Q: The target is adenylate kinase from Bacteroidota: MLNIIVAGPPGSGKGTLAKTLAEKYDLIHFSTGDMLRKEVEQKTPLGQKVAPILERGDLVSDNIVISMISSSLDEHPQMHGFLFDGFPRTQAQAEALDRLLEDKGEPLNLMILLNLSDDVCAARILRRGTLENRSDDTDISKVKHRLTTYHTLTKPIVDHYKKQDKFVAVDSSQTPEHTFNQVKQCLNQIL

The starting design is this minibinder: QILEEIRRAMMRLMAFTRQAAAALGPGASDDEIDFAIESSPDPEVIEAYRELEELIQEYFRQLQ

Predicted structure:
């Protein structure tokens, strides 16, 4: 069983890495937004409960997110674990996730952080935003704000898993294949 | 002034970004296009990307 967190700044290639790892290791790719949208589309009891919250643009409560994780573990016993993408986002969420996984006998194995310098992140965001004509992604001051918010929110999560010796940072400045190979080497050392 | 310089550098780089996307073909990911620009051997792309990156670094330094 393999339960991992993938984190990284905007523009770091986190989405590509997450997809590749989930396929390679047969992991449930847990993306809070994608999972909630799937529940709504499938008209599950949870989907019906969260649909009005999402229509308003509100955030779903931590208890709902933890409940989704618990249900997914129970519904997919054939999968080899989880890849968490965009969760946890607070220390309280990290502690709740740890407790849930420990109670299931399937503890978190590793948090993987994609390292990319702020200036490279910003250059990528600006370039993509201009190509797709997205005004928020063409304003360097808004891009700087997104990067600052990312670092502020991510630091407590990193500190939380560092204390457990469950943390690694990898270079994401090169090809997606290079990033994946670094992660594969780290996973080989703990599997 | 530095914001306008960043905007102009970004627009200069856009032509190269479109060329890289076209050369990689339909279905190229954002990550593949990003790497193609950042690792380009073309002196014009190298200069355009370096200029943008340096301006961003200077802007971020001014905010500290």
């Amino acid at each position: 069983m393999l339960n991992i967190i993938v984190a990284g700044p905007p523009g770091s290639g986190k989405g590509t890495l997450a997809k590749t790892l989930a396929e390679k290791y047969d992991l449930i790719h847990f993306s809070t937004g994608d999972m909630l949208r799937k529940e709504v589309e499938q008209k599950t009891p949870l989907g019906q409960k969260v649909a009005p919250i999402l229509e308003r643009g509100d955030l779903v409560s931590d208890n709902i997110v933890i409940s989704m994780i618990s249900s997914s573990l129970d519904e997919h016993p054939q999968m080899h674990g989880f890849l968490f993408d965009g969760f946890p986002r607070t220390q309280a969420q990290a502690e709740a996730l740890d407790r849930l996984l420990e109670d299931k006998g399937e503890p978190l194995n590793l948090m993987i952080l994609l390292n990319l310098s702020d200036d490279v992140c910003a250059a990528r965001i600006l370039r993509r935003g201009t190509l797709e004509n997205r005004s928020d992604d063409t304003d360097i001051s808004k891009v700087k704000h997104r990067l600052t918010t990312y670092h502020t929110l991510t630091k407590p999560i990193v500190d939380h898993y560092k204390k457990q010796d469950k943390f690694v940072a990898v270079d994401s400045s090169q090809t997606p294949e290079h990033t994946f190979n670094q992660v594969k080497q780290c996973l080989n050392q703990i599997l | 002034q530095i914001l306008e310089e960043i905007r102009r550098a970004m627009m200069r780089l856009m032509a190269f970004t479109r060329q890289a996307a076209a050369a990689l073909g339909p279905g190229a990911s954002d990550d593949e296009i990003d790497f193609a620009i950042e690792s380009s051997p073309d002196p014009e792309v190298i200069e355009a990307y370096r200029e943008l990156e340096e301006l961003i670094q200077e802007y971020f330094r001014q905010l500290q």

A: Every structure and effect described here is computed, from predictions assessed at the binding interface, rather than measured.

Q: What does L3K do? The binder's Leu3, in helix 1, only grazes the target's Ile140.

A: It is expected to help, and this design becomes the parent. Lys3 lies against Ile140, and the binder's Tyr59 gains contact with the target's Ser141. The longer side chain probably reaches Ile140 more easily while leaving its polar tip in water.

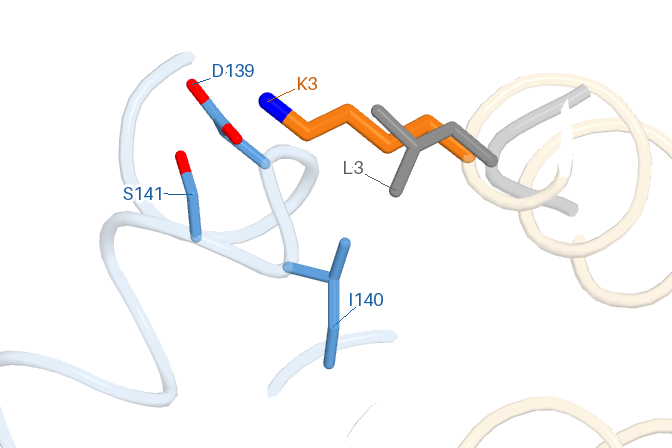
L3K near the target's Asp139, Ile140 and Ser141, with the old side chain gray, the new one orange and target residues blue. Throughout, dashed lines are the polar contacts of just the one model drawn; the text follows the consensus of the predictions, so the two can differ.

Q: Tyr59, in helix 3, rests on the target's Ile140 and Ser141. How does Y59Q fare?

A: It ranks lower, so Tyr59 stays. Gln59 keeps only Ile140, suggesting that the broad ring covers this surface better. The binder's Leu63 picks up Ser141, but Met10 loses the target's Thr138, and Ile37 and Glu38 lose its Arg127.

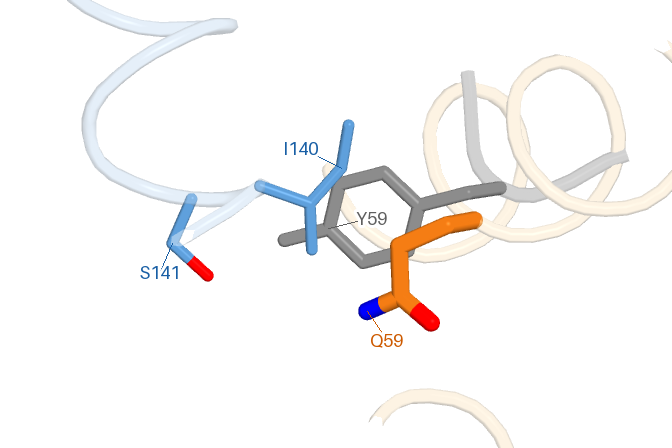
Y59Q with the target's Ile140 and Ser141.

Q: Glu32, in helix 2, makes no steady contact with the target. What about E32H?

A: It is expected to enhance affinity greatly, and it joins Lys3 in the parent. His32 sits against the target's Pro176 and Glu177 and hydrogen-bonds to the latter. A ring that can donate a hydrogen bond likely suits a proline and an acid far better than another acid does. The binder's Asp31 also gains Pro176, while Met10 trades Thr138 for Arg127.

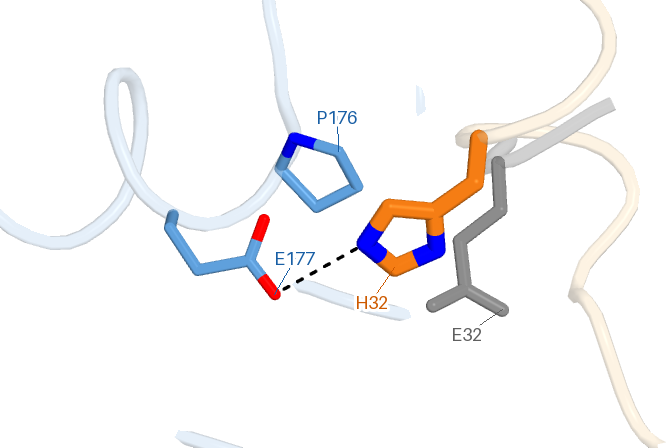
E32H with the target's Pro176 and Glu177.

Q: And Y59L, which puts leucine where tyrosine meets the target's Ile140 and Ser141?

A: That design scores below the parent and is dropped. Like glutamine, leucine touches Ile140 but misses Ser141. With polar and nonpolar replacements both falling short, tyrosine's size and shape seem to be what matters.

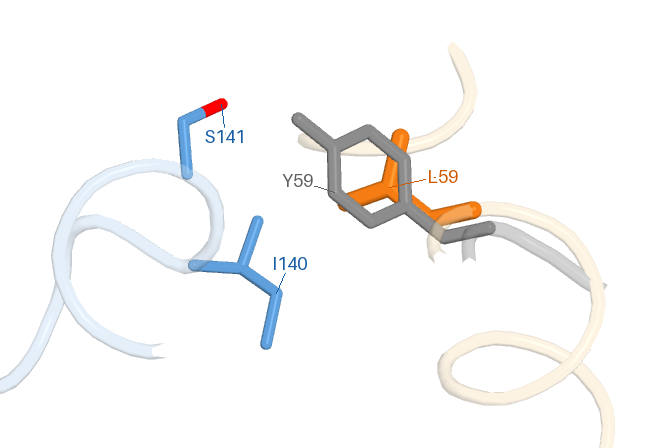
Y59L with the target's Ile140 and Ser141.

Q: Asp31, in helix 2, hydrogen-bonds to the target's Thr16, forms a salt bridge with Arg128 and touches Pro176. What happens with D31S?

A: The ranking hardly moves, and Asp31 stays. Ser31 retains only Pro176, so the polar bonds may do little more than repay the cost of pulling charged groups from water.

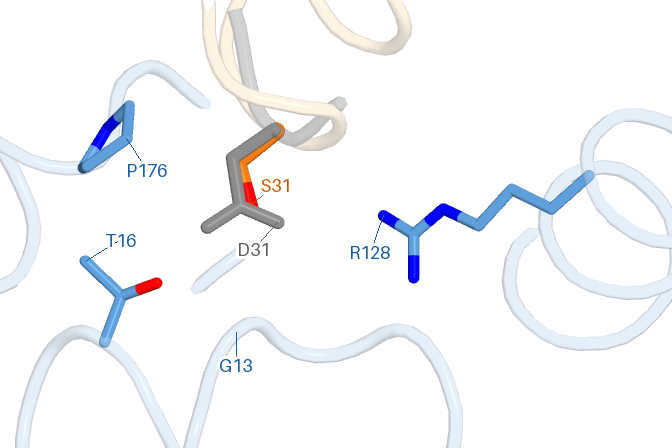
D31S with the target's Gly13, Thr16, Arg128 and Pro176.

Q: Glu53, in helix 3, lies against the target's Asp119, which is also negative. What does E53R do?

A: This mutation is expected to help and is carried forward. Arg53 forms a salt bridge with Asp119. Turning repulsion into attraction is the likely benefit, even though the binder's Tyr49 loses contact with the target's Ala123.

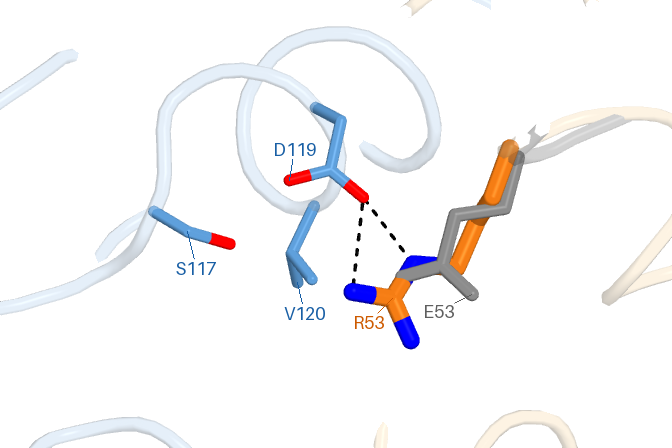
E53R with the target's Ser117, Asp119 and Val120.

Q: Lys3 leans on the target's Ile140. How does reversing its charge with K3E turn out?

A: It scores level with the parent, which keeps lysine. Glu3 still touches Ile140, though the binder's Leu63 loses the target's Lys144. The sign of the charge appears unimportant here.

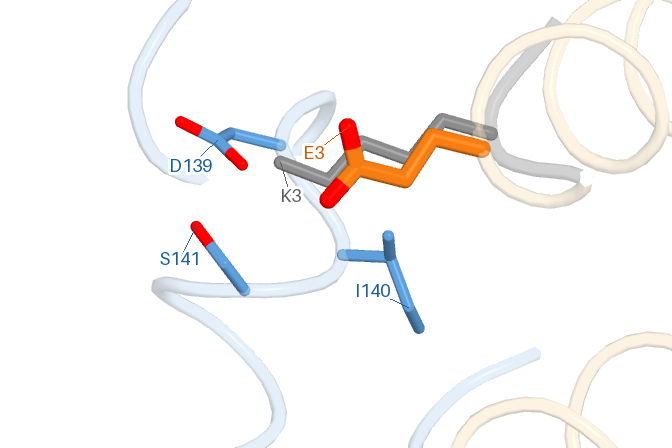
K3E with the target's Asp139, Ile140 and Ser141.

Q: What about D31N, at the aspartate that meets the target's Thr16, Arg128 and Pro176?

A: Predicted affinity is about the same, so it is not adopted. Asn31 keeps Pro176 and exchanges the bonds to Thr16 and Arg128 for a hydrogen bond to the backbone of the target's Gly11. As with serine, the negative charge looks dispensable.

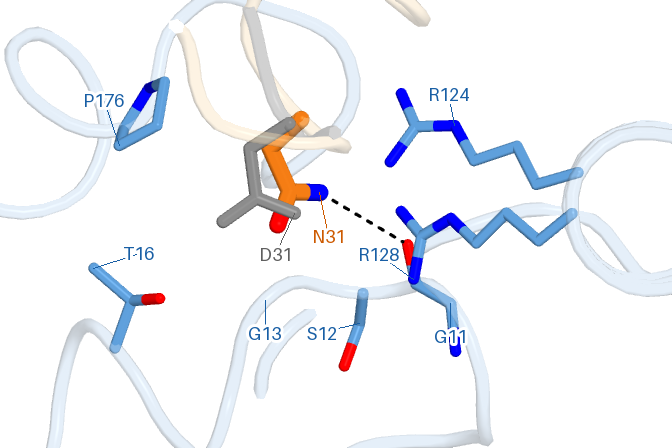
D31N with the target's Gly11, Ser12, Gly13, Thr16, Arg124, Arg128 and Pro176.

Q: Ile37, in helix 2, just brushes the target's Arg127. Does I37L matter?

A: It is expected neither to help nor to hurt, and Ile37 remains. Leu37 is equally marginal to the interface, which probably explains the result, although the binder's Tyr49 regains the target's Ala123.

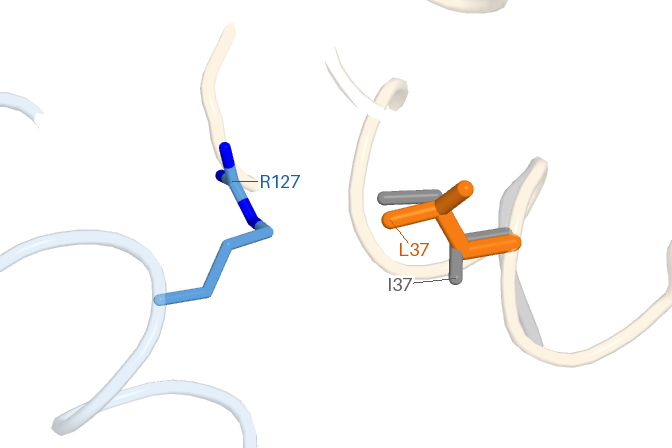
I37L with the target's Arg127.

Q: Phe35, in helix 2, covers the target's Gln174 and Thr175. What follows from F35A?

A: The design ranks alongside the parent and is set aside. Ala35 touches only Thr175, while the binder's Asp30 gains a backbone hydrogen bond with the target's Arg127. The ring may contribute little against this polar loop.

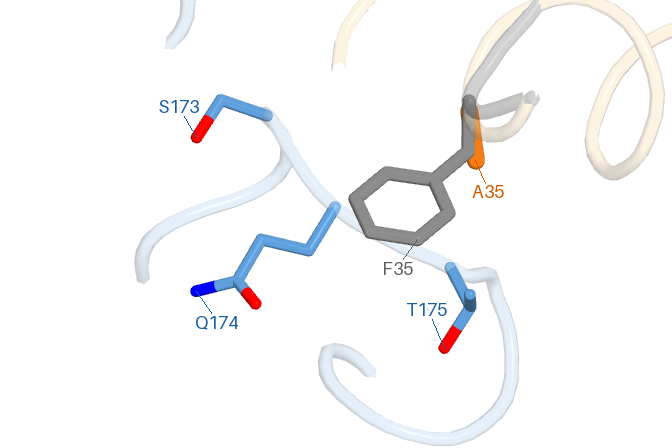
F35A with the target's Ser173, Gln174 and Thr175.

Q: How does K3R compare with the lysine resting on the target's Ile140?

A: No real change in affinity is expected, so Lys3 stays. Arg3 keeps Ile140 and adds a salt bridge to the target's Asp139. That pairing may be too exposed to water to add much.

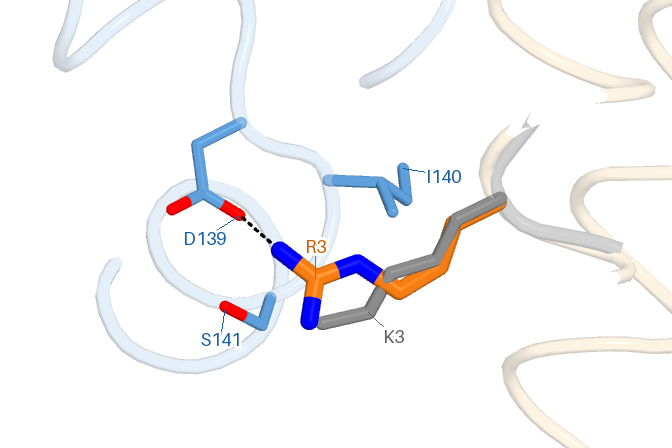
K3R with the target's Asp139, Ile140 and Ser141.

Q: Thr17, in helix 1, touches the target's Arg127. What about T17S?

A: The two designs score about equally, and threonine is retained. Ser17 keeps the contact and hydrogen-bonds to Arg127, perhaps making up for the missing methyl group.

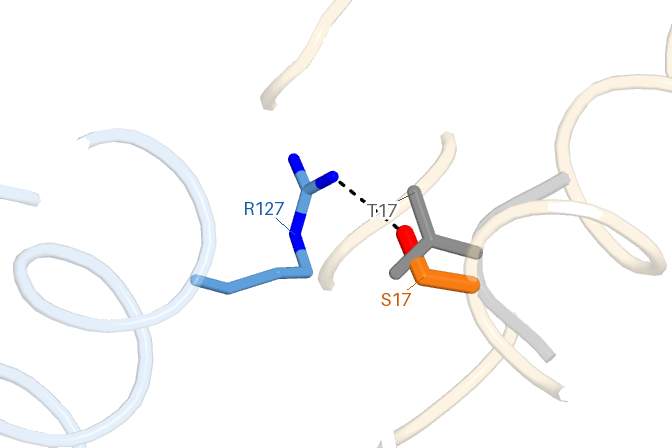
T17S with the target's Arg127.

Q: Asp30, in helix 2, forms a salt bridge with the target's Arg127 and touches Arg128, but sits near the negative Glu132. What does D30H do?

A: It ranks much like the parent, which is unchanged. His30 hydrogen-bonds to Arg127 and Glu132, makes a backbone hydrogen bond with Arg127 and still touches Arg128. Relief from repulsion plausibly cancels the loss of the salt bridge.

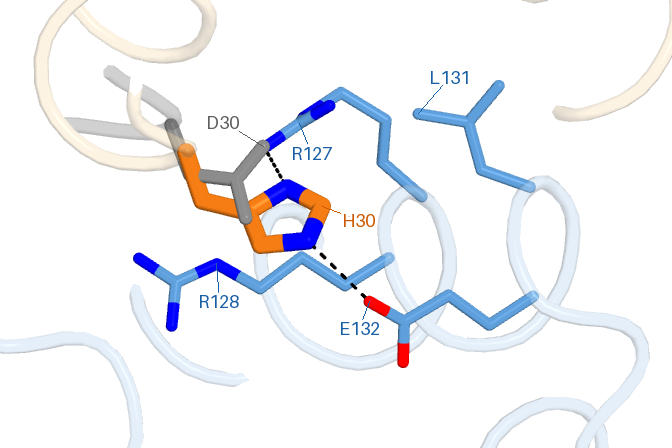
D30H with the target's Arg127, Arg128, Leu131 and Glu132.

Q: And D30N, for that same aspartate amid the target's Arg127, Arg128 and Glu132?

A: The predicted effect is again neutral, leaving Asp30 in place. Asn30 hydrogen-bonds to Arg127 and Glu132 and stays against Arg128. This patch of mixed charge seems to accept an acid and a neutral polar group equally.

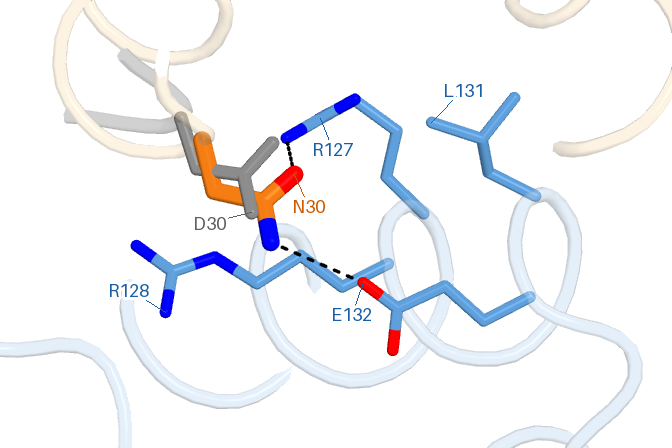
D30N with the target's Arg127, Arg128, Leu131 and Glu132.

Q: Met10, in helix 1, nestles against the target's Leu126 and Arg127. How does M10F fare?

A: It is expected to reduce affinity, so Met10 stays. Phe10 keeps those contacts and adds the target's Thr130, so the contacts alone don't explain the drop. A rigid ring may fit less comfortably than flexible methionine.

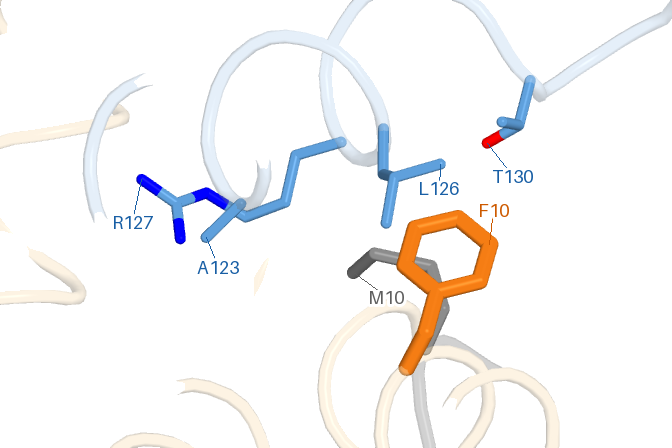
M10F with the target's Ala123, Leu126, Arg127 and Thr130.

Q: Ile6, in helix 1, presses against the target's Ile140. What is the effect of I6A?

A: This one is expected to hurt, and the parent keeps Ile6. Ala6 has no lasting contact with the target. It is probably too short to help bury Ile140, and a new hydrogen bond from the binder's Thr17 to the target's Arg127 does not compensate.

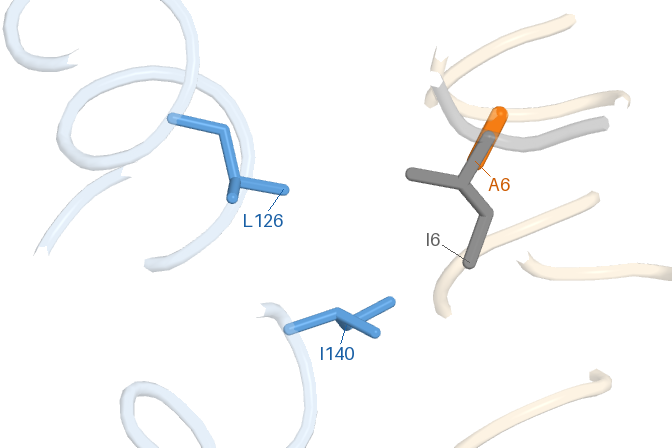
I6A with the target's Leu126 and Ile140.

Q: What if K3H replaces the lysine beside the target's Ile140?

A: It scores on a par with the parent, and lysine remains. His3 also touches Ile140. Lysine, glutamate, arginine and histidine perform alike, suggesting that a polar side chain able to reach Ile140 is enough.

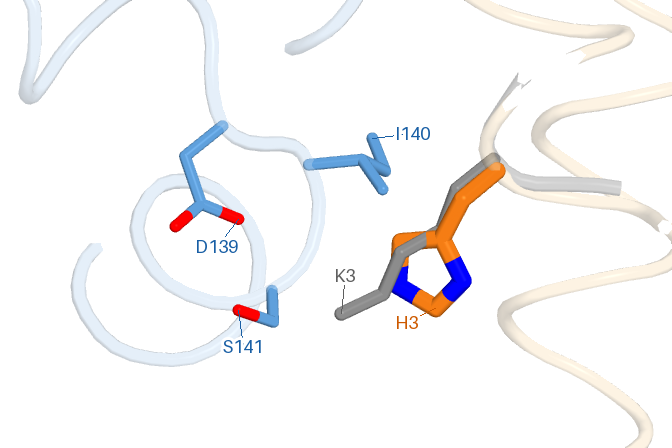
K3H with the target's Asp139, Ile140 and Ser141.

Q: Glu38, in helix 2, forms a salt bridge with the target's Arg124. What about E38Y?

A: The design ranks below the parent, so Glu38 is kept. Tyr38 lies against the target's Val120 and Arg124 and hydrogen-bonds to the arginine, while the binder's Asp30 gains a backbone hydrogen bond with Arg127. These apparently cannot replace the charge pairing.

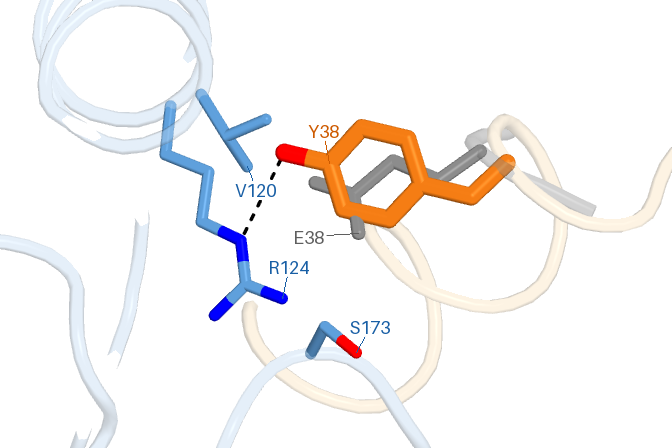
E38Y with the target's Val120, Arg124 and Ser173.

Q: Which design comes out best overall?

A: The one combining L3K, E32H and E53R, which ranks far above the start and has a confidently predicted interface: QIKEEIRRAMMRLMAFTRQAAAALGPGASDDHIDFAIESSPDPEVIEAYRELRELIQEYFRQLQ

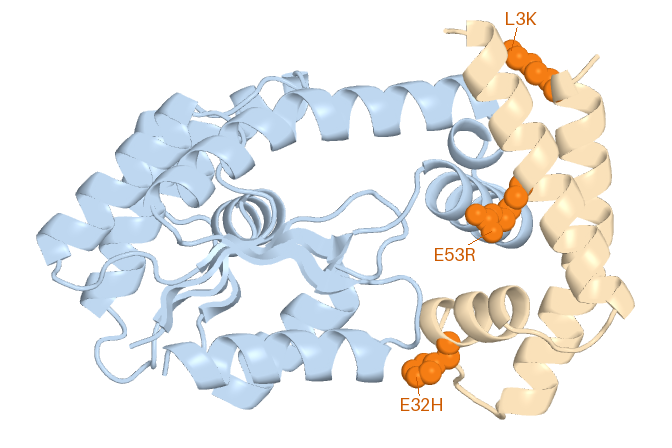
The final complex, with the target pale blue, the binder pale orange and side chains that differ from the start shown as orange spheres.

Q: What does this target want from a binder?

A: The predictions favor substantial side chains around the target's Ile140 and Leu126: isoleucine at binder position 6, flexible methionine at 10, tyrosine at 59 and a polar residue with enough reach at 3. The binder's Ile56 and Phe60 also cover this region, and Asp34 pairs with the target's Arg127 and Arg128, though none of those binder residues was varied.

They also favor matching particular charged partners. Histidine at binder position 32, facing the target's Pro176 and Glu177, gives the largest predicted gain. Arginine at 53 suits Asp119, and glutamate at 38 suits Arg124. Binder positions 17, 30, 31, 35 and 37 tolerate the replacements tried.

The models argue against acids at 32 and 53, smaller side chains at 6 and 59, phenylalanine at 10 and tyrosine at 38. An added contact or salt bridge does not by itself mean higher predicted affinity.